# Mutating a minibinder against an Acidobacteriota glyoxalase

The target is a glyoxalase from Acidobacteriota.

Target sequence: MDGTKSAIGLRNIDHVAIAVWSIEEAVKLFRDLFGGEFILGGDDERLGIRTVQFRLPPGVKIELMQPIRSDSYLQRYLEKHGQGFHHMTIFVEDVEKAIVELEARGFEVVDTNLSSPQWRETFVRPTSGFGTLLQIADTNRRWDVPLTGITLEDVLAGRVIWRDDWPCLRRTSDDGEKAPSDGG

Starting binder: KRDRRYVVVIEEDEDGNVITYIMPKRDLFKLFPDDDVDAILKADEDDDSDDEDKVVFELIRDGFRYRFRFID

Predicted structure:
Amino acid sequence: MDGTKSAIGLRNIDHVAIAVWSIEEAVKLFRDLFGGEFILGGDDERLGIRTVQFRLPPGVKIELMQPIRSDSYLQRYLEKHGQGFHHMTIFVEDVEKAIVELEARGFEVVDTNLSSPQWRETFVRPTSGFGTLLQIADTNRRWDVPLTGITLEDVLAGRVIWRDDWPCLRRTSDDGEKAPSDGG
Amino acid sequence: KRDRRYVVVIEEDEDGNVITYIMPKRDLFKLFPDDDVDAILKADEDDDSDDEDKVVFELIRDGFRYRFRFID
Repeated sequence: MDGTKSAIGLRNIDHVAIAVWSIEEAVKLFRDLFGGEFILGGDDERLGIRTVQFRLPPGVKIELMQPIRSDSYLQRYLEKHGQGFHHMTIFVEDVEKAIVELEARGFEVVDTNLSSPQWRETFVRPTSGFGTLLQIADTNRRWDVPLTGITLEDVLAGRVIWRDDWPCLRRTSDDGEKAPSDGG
Repeated sequence: KRDRRYVVVIEEDEDGNVITYIMPKRDLFKLFPDDDVDAILKADEDDDSDDEDKVVFELIRDGFRYRFRFID
């Protein structure tokens, strides 16, 4: 049967996001014991966070979120709430139709942003989401394909940065021009 | 312009210490009560200016002063 059996056109859960103090420690559980496959990750310098996504067998992604500086909002979050569940992201066929169905049933959405076809989104507010912030999105892009040429070790070492909504290695020119004689 | 996805939060404690952080607008629910978030988001929606330094909302709670401005 097709995916229209859900009234909002649900396709899948893209990821469940977990805020942690250390991605490196959490890897011991989610990759080493659960068998998670590294898909993507990197640093968001504006927000001061690092993320890593693992696909767990048979396919749901876990996103680990870590602060990388003391003035990150995620630092504030972890100090207030501790480690744990942060949010869940659900892909739908068409977020505009999903909004109509949610509101028709009395579930309020907030922070709707439809301006980018790579990621159109809205959020079910926690009061309507039974204490859970639910991100509802559609996309014209694949977010479940492992990065090519970028490893988990690259992300953990801080060598990967989100640029224009895509993870990139930041060291294209710094291997050849710097004098790495003092530590490198 | 209505696509301001980030909020700058300026937090001042009772001693005058200030911490400023940037967060996704939707994550306001993770740090502030729902009614406060509704007011903050309403202020963003009602703001017609494109002055990135304009504080559009202020909240005083338990001796902390919070000021909010939005950026894309």

All structures and binding outcomes here are computed predictions, not measurements.

## The strands and helix 1

The first variant is Ile71Trp, on strand 4, where the isoleucine only grazes target Arg46. When it is modeled, the complex is about as stable as before. The tryptophan finds no lasting partner, and binder Asp72 loses its backbone hydrogen bond to Arg46. The starting design remains the incumbent.

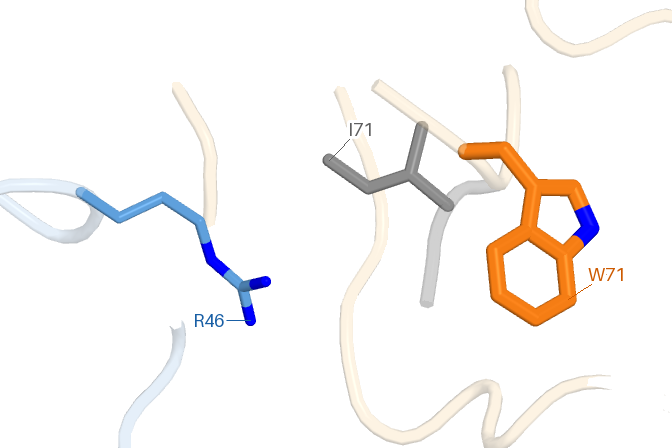
Ile71Trp beside target Arg46, with the old side chain gray, the new one orange and target residues blue. These views use one predicted model apiece and draw its polar contacts as dashes; only those that persist from model to model count as bonds in the text.

Next come Ile22Thr, Asp27Glu and Asp72Asn together. Ile22 on strand 2 rests against target Arg46, Asp27 on helix 1 touches and hydrogen-bonds to target Tyr73, and the terminal Asp72 has that backbone bond to Arg46. Predicted binding improves, making this the incumbent. Positions 22 and 72 keep their contacts, while Glu27 holds Tyr73 and adds packing and a hydrogen bond with target His86. Its longer reach may help, but the three effects can't be separated.

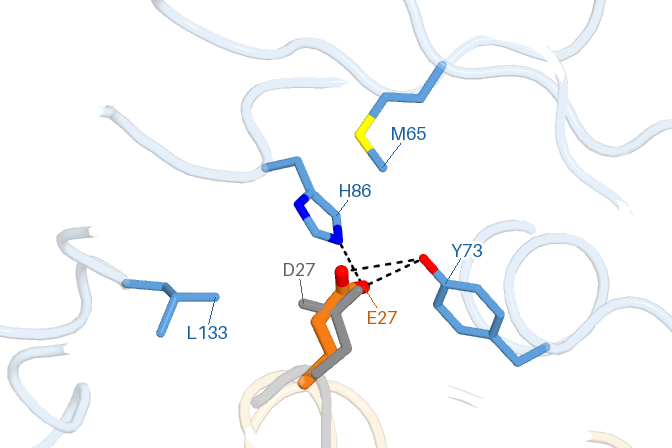
Asp27Glu among target Met65, Tyr73, His86 and Leu133.

Ile19Val trims a strand 2 residue lying against target Asp71. With it present, the binder's hold is expected to stay about the same, so the incumbent stands. Valine still meets Asp71 and also touches target Arg76, suggesting that the missing carbon matters little.

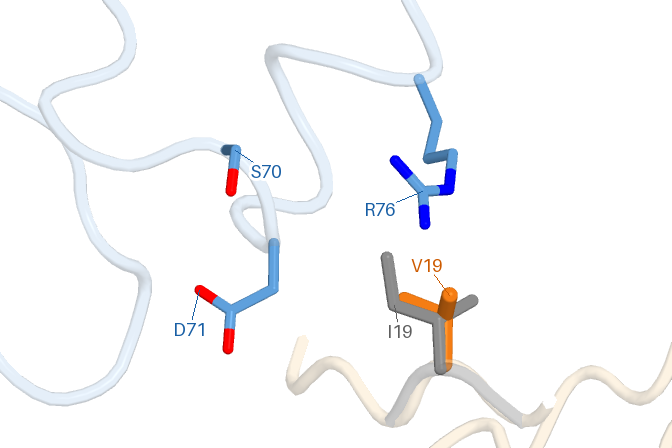
Ile19Val near target Ser70, Asp71 and Arg76.

Glu27Gly removes the side chain that hydrogen-bonds to target Tyr73 and His86. Think of it as neutral for predicted binding; Glu27 stays. Glycine makes no stable contact, so those bonds appear dispensable, a reason not to credit the earlier gain to Glu27.

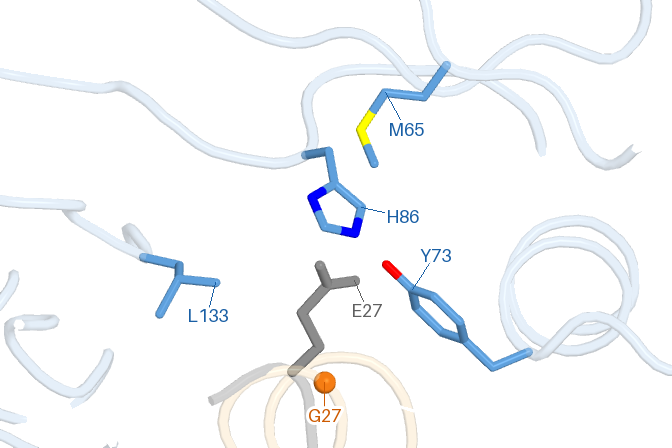
Glu27Gly with target Met65, Tyr73, His86 and Leu133.

Phe29Ile replaces a helix 1 ring nestled against target Val110, Arg125 and Pro126. The computed consequence is weaker binding, and Phe29 is kept. Isoleucine reaches only Pro126, and binder Lys25 slips off target Asp111. The smaller, branched side chain probably can't cover the same patch.

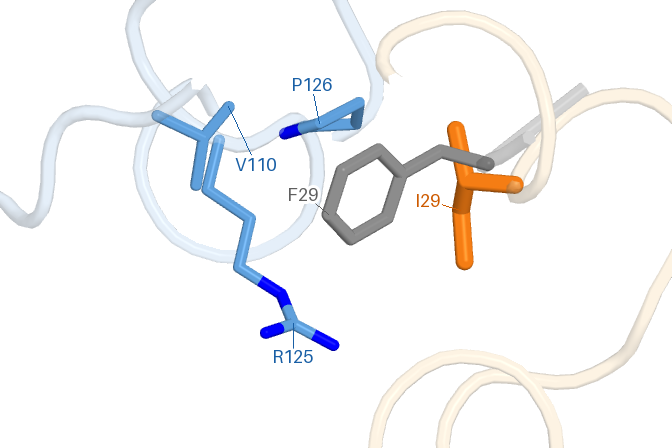
Phe29Ile beside target Val110, Arg125 and Pro126.

Arg5Lys, Tyr6Lys and Glu11Asp all alter strand 1. Arg5 touches target Asn113 and pairs with target Glu121, Tyr6 lies against target Arg46 and Leu47, and Glu11 forms a salt bridge with target Arg76. When the trio is modeled, the complex is greatly destabilized, and the variant is dropped. The binder can't be placed reliably, leaving no contacts to read. Losing the ring or shortening the acid could each contribute.

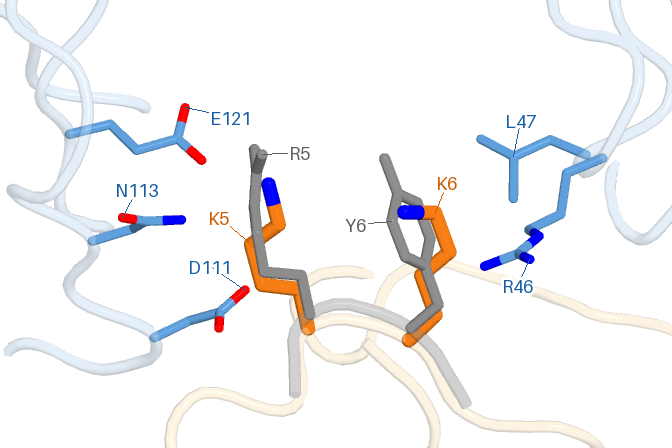
Arg5Lys and Tyr6Lys with target Arg46, Leu47, Asn113 and Glu121.

Glu27Arg reverses the charge facing target Tyr73 and His86. Predicted binding falls sharply, so the incumbent stands. No dependable pose emerges. Since glycine is tolerated, arginine's bulk or positive charge is a likelier cause than loss of the acid.

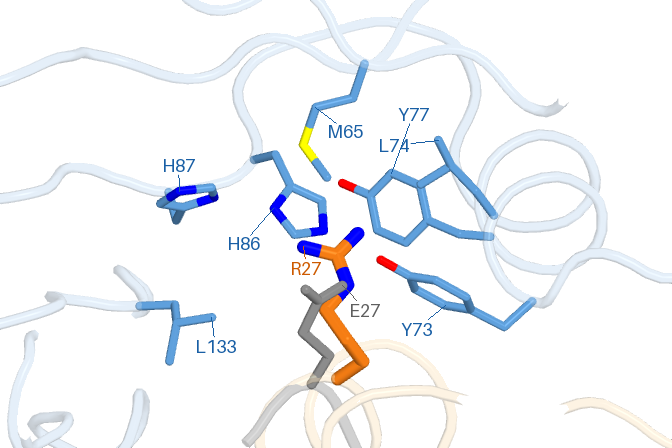
Glu27Arg overlaid on the incumbent's pose, near target Tyr73, Tyr77 and His86.

Lys25Ser shortens a helix 1 residue that leans on target Asp111. With serine there, the modeled grip is about unchanged, and the mutation isn't adopted. Serine just brushes Asp111, binder Arg26 loses its salt bridge to target Glu121, and binder Phe29 leaves target Val110, all at little apparent cost.

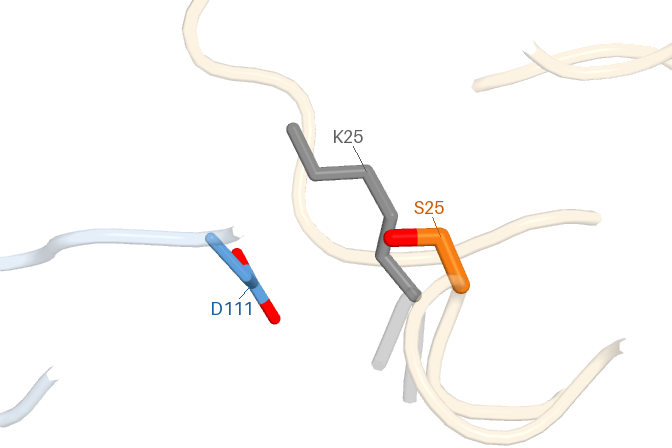
Lys25Ser beside target Asp111.

Tyr6Phe takes the hydroxyl off the ring contacting target Arg46 and Leu47. Consider it a neutral mutation in the prediction; Tyr6 remains. Phenylalanine keeps both contacts, so the ring likely does the work.

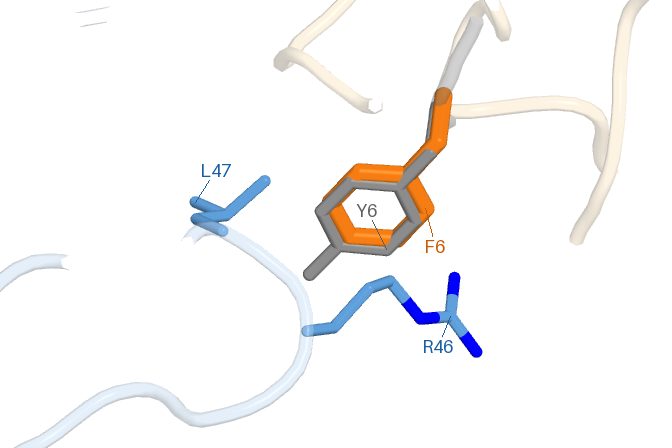
Tyr6Phe with target Arg46 and Leu47.

## Both helices and the flanking strands

Asp44Tyr changes a helix 2 residue with no persistent target contact. The predicted consequence is stronger binding, and this becomes the incumbent. Tyrosine makes no lasting contact either. Elsewhere, binder Arg26 gains packing against target Leu133, while the binder loses Arg5's salt bridge to target Glu121, along with Pro24's packing and Glu27's hydrogen bond to target Tyr73. These shifts don't explain the gain.

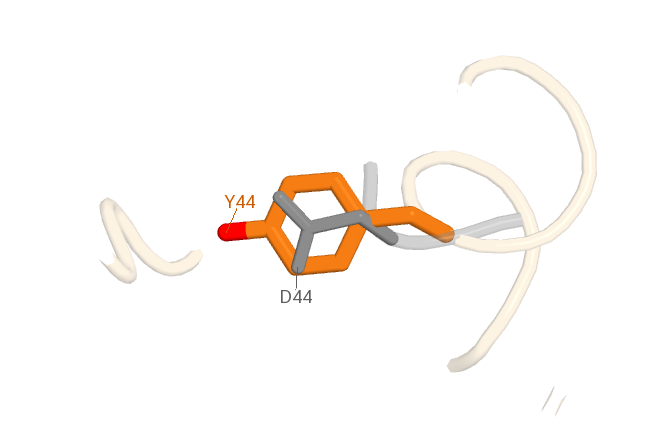
Asp44Tyr, with no target residue near enough to draw.

Glu11Phe puts a ring in place of the acid paired with target Arg76. Once it is modeled, the complex is much less stable, and Glu11 is retained. The binder has no reliable placement. Phenylalanine can't form the salt bridge, which may be the cause; the earlier trio containing Glu11Asp is compatible with a need for both charge and reach.

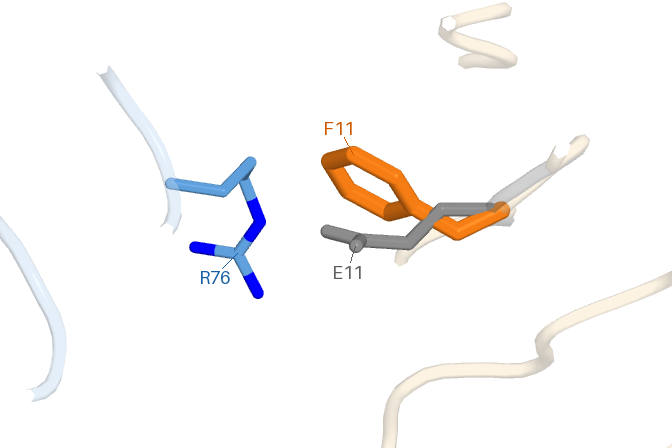
Glu11Phe overlaid on the incumbent's pose, beside target Arg76.

Phe29Tyr adds a hydroxyl to the ring against target Val110, Arg125 and Pro126. Computed binding is reduced, so Phe29 stays. All three contacts survive and a few appear elsewhere, leaving no obvious explanation. Taken with isoleucine, the result suggests that this patch prefers a fully nonpolar ring.

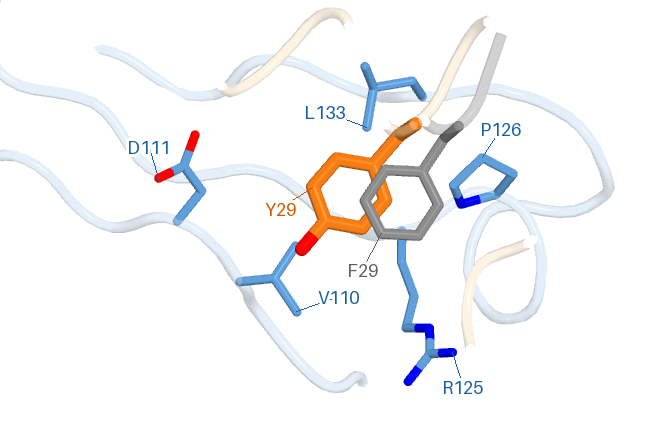
Phe29Tyr among target Val110, Arg125 and Pro126.

Thr20Ser, Arg26Lys and Phe29Met arrive together. Thr20 on strand 2 skims target Asp111. Arg26 on helix 1 forms salt bridges with target Asp111 and Glu121 and touches target Phe123 and Leu133, while Phe29 covers its usual patch. With all three present, the hold is expected to loosen greatly, and none is kept. Lys26 retains Glu121, Phe123 and a backbone hydrogen bond to Asp111, but loses the Asp111 salt bridge and Leu133. Met29 touches only target Pro126 and Leu133, and Ser20 still skims Asp111. Either helix mutation could plausibly be responsible.

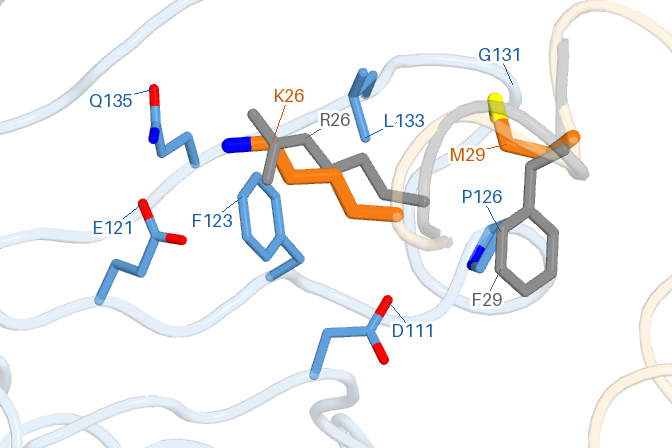
Arg26Lys and Phe29Met with target Asp111, Glu121, Phe123, Pro126 and Leu133.

Glu27Tyr replaces the acid that now rests on target Tyr73 and hydrogen-bonds to target His86. Think of it as a major downgrade to predicted binding; the incumbent stands. Tyrosine touches both, plus target His87 and Leu133, but the hydrogen bond goes, and binder Arg26 loses Leu133 and its salt bridge to target Asp111. As with arginine, bulk here probably crowds the interface despite the added contacts.

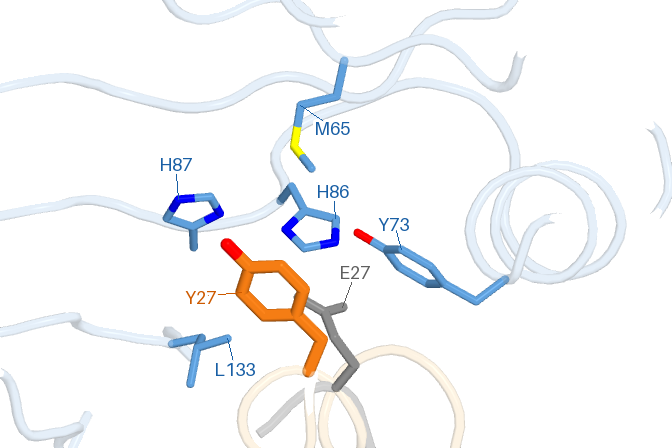
Glu27Tyr among target Tyr73, His86, His87 and Leu133.

Asp38Trp swaps out the helix 2 acid paired with target Arg125. The modeled consequence is much weaker binding, so Asp38 stays. Tryptophan lies against target Val110 instead, and binder Arg26 loses the same two interactions. Hydrophobic contact apparently can't make up for the lost charge pairing.

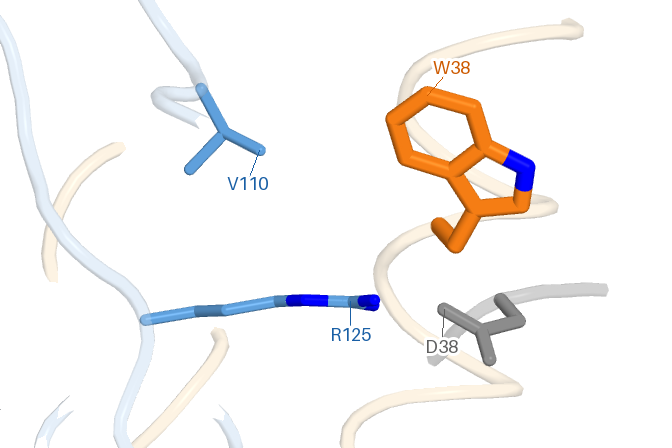
Asp38Trp with target Val110 and Arg125.

Tyr6Trp, Met23Arg and Asp38Ile change the ring against target Arg46 and Leu47, the strand 2 methionine against target Tyr73, and the partner of target Arg125. When they are modeled, the complex is severely destabilized, and the variant is discarded. With no trustworthy pose the cause is uncertain, though losing Asp38 again is a reasonable suspect.

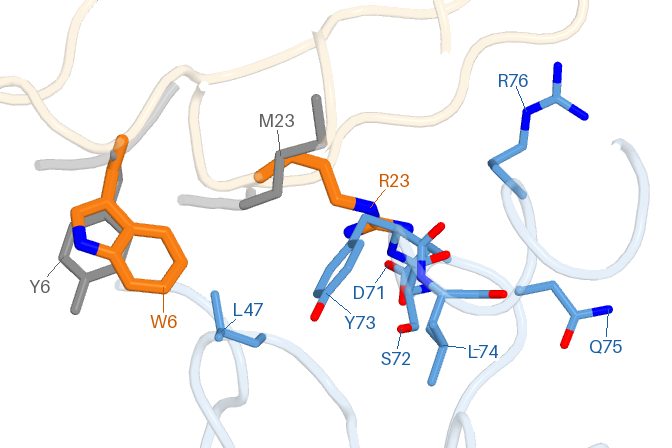
Met23Arg and Tyr6Trp overlaid on the incumbent's pose, near target Leu47, Tyr73 and Arg76.

Lys30Leu changes a helix 1 lysine that sits against target Tyr77, His86 and Leu133 and hydrogen-bonds to the His86 backbone. Predicted binding improves, and the mutation is kept. Leucine preserves that packing and a backbone hydrogen bond to target His81, though the His86 bond disappears and binder Arg26 leaves Leu133. Leucine probably fills this largely nonpolar site without the cost of burying a charge.

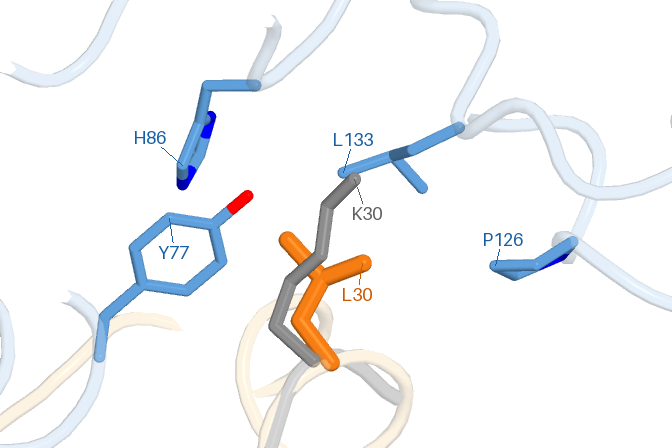
Lys30Leu among target Tyr77, His86, Pro126 and Leu133.

## The whole interface

The best design carries Ile22Thr, Asp27Glu, Lys30Leu, Asp44Tyr and Asp72Asn. It is predicted to bind far better than the start, with a confidently modeled interface.

Final binder: KRDRRYVVVIEEDEDGNVITYTMPKRELFLLFPDDDVDAILKAYEDDDSDDEDKVVFELIRDGFRYRFRFIN

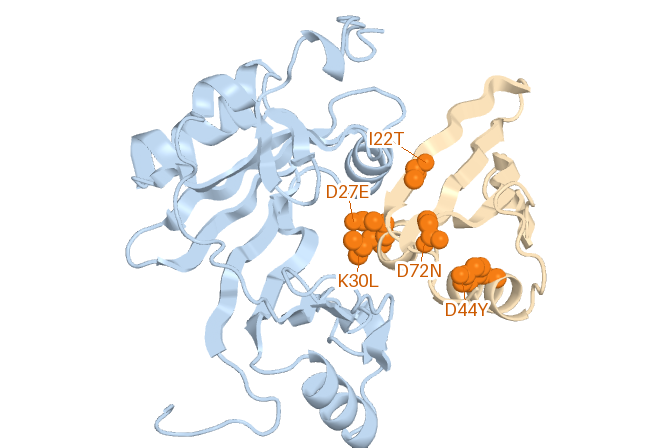
The final complex, with the target pale blue, the binder pale orange and mutated side chains as orange spheres.

The predictions favor a binder whose helix 1 offers phenylalanine at 29 to target Val110, Arg125 and Pro126, and leucine at 30 to target Tyr77, His86 and Leu133. Around these, they favor complementary charges: Asp38 for target Arg125 and probably Arg26 for target Asp111 and Glu121, though Arg26 is never changed alone. Binder Glu11 is worth keeping, even though its salt bridge to target Arg76 is absent from the final model.

Binder position 6 accepts tyrosine or phenylalanine, 27 accepts glutamate or glycine, and tyrosine at 44 helps for unclear reasons. The predictions argue against arginine or tyrosine at 27, isoleucine or tyrosine at 29, and aromatic replacements for the acids at 11 and 38.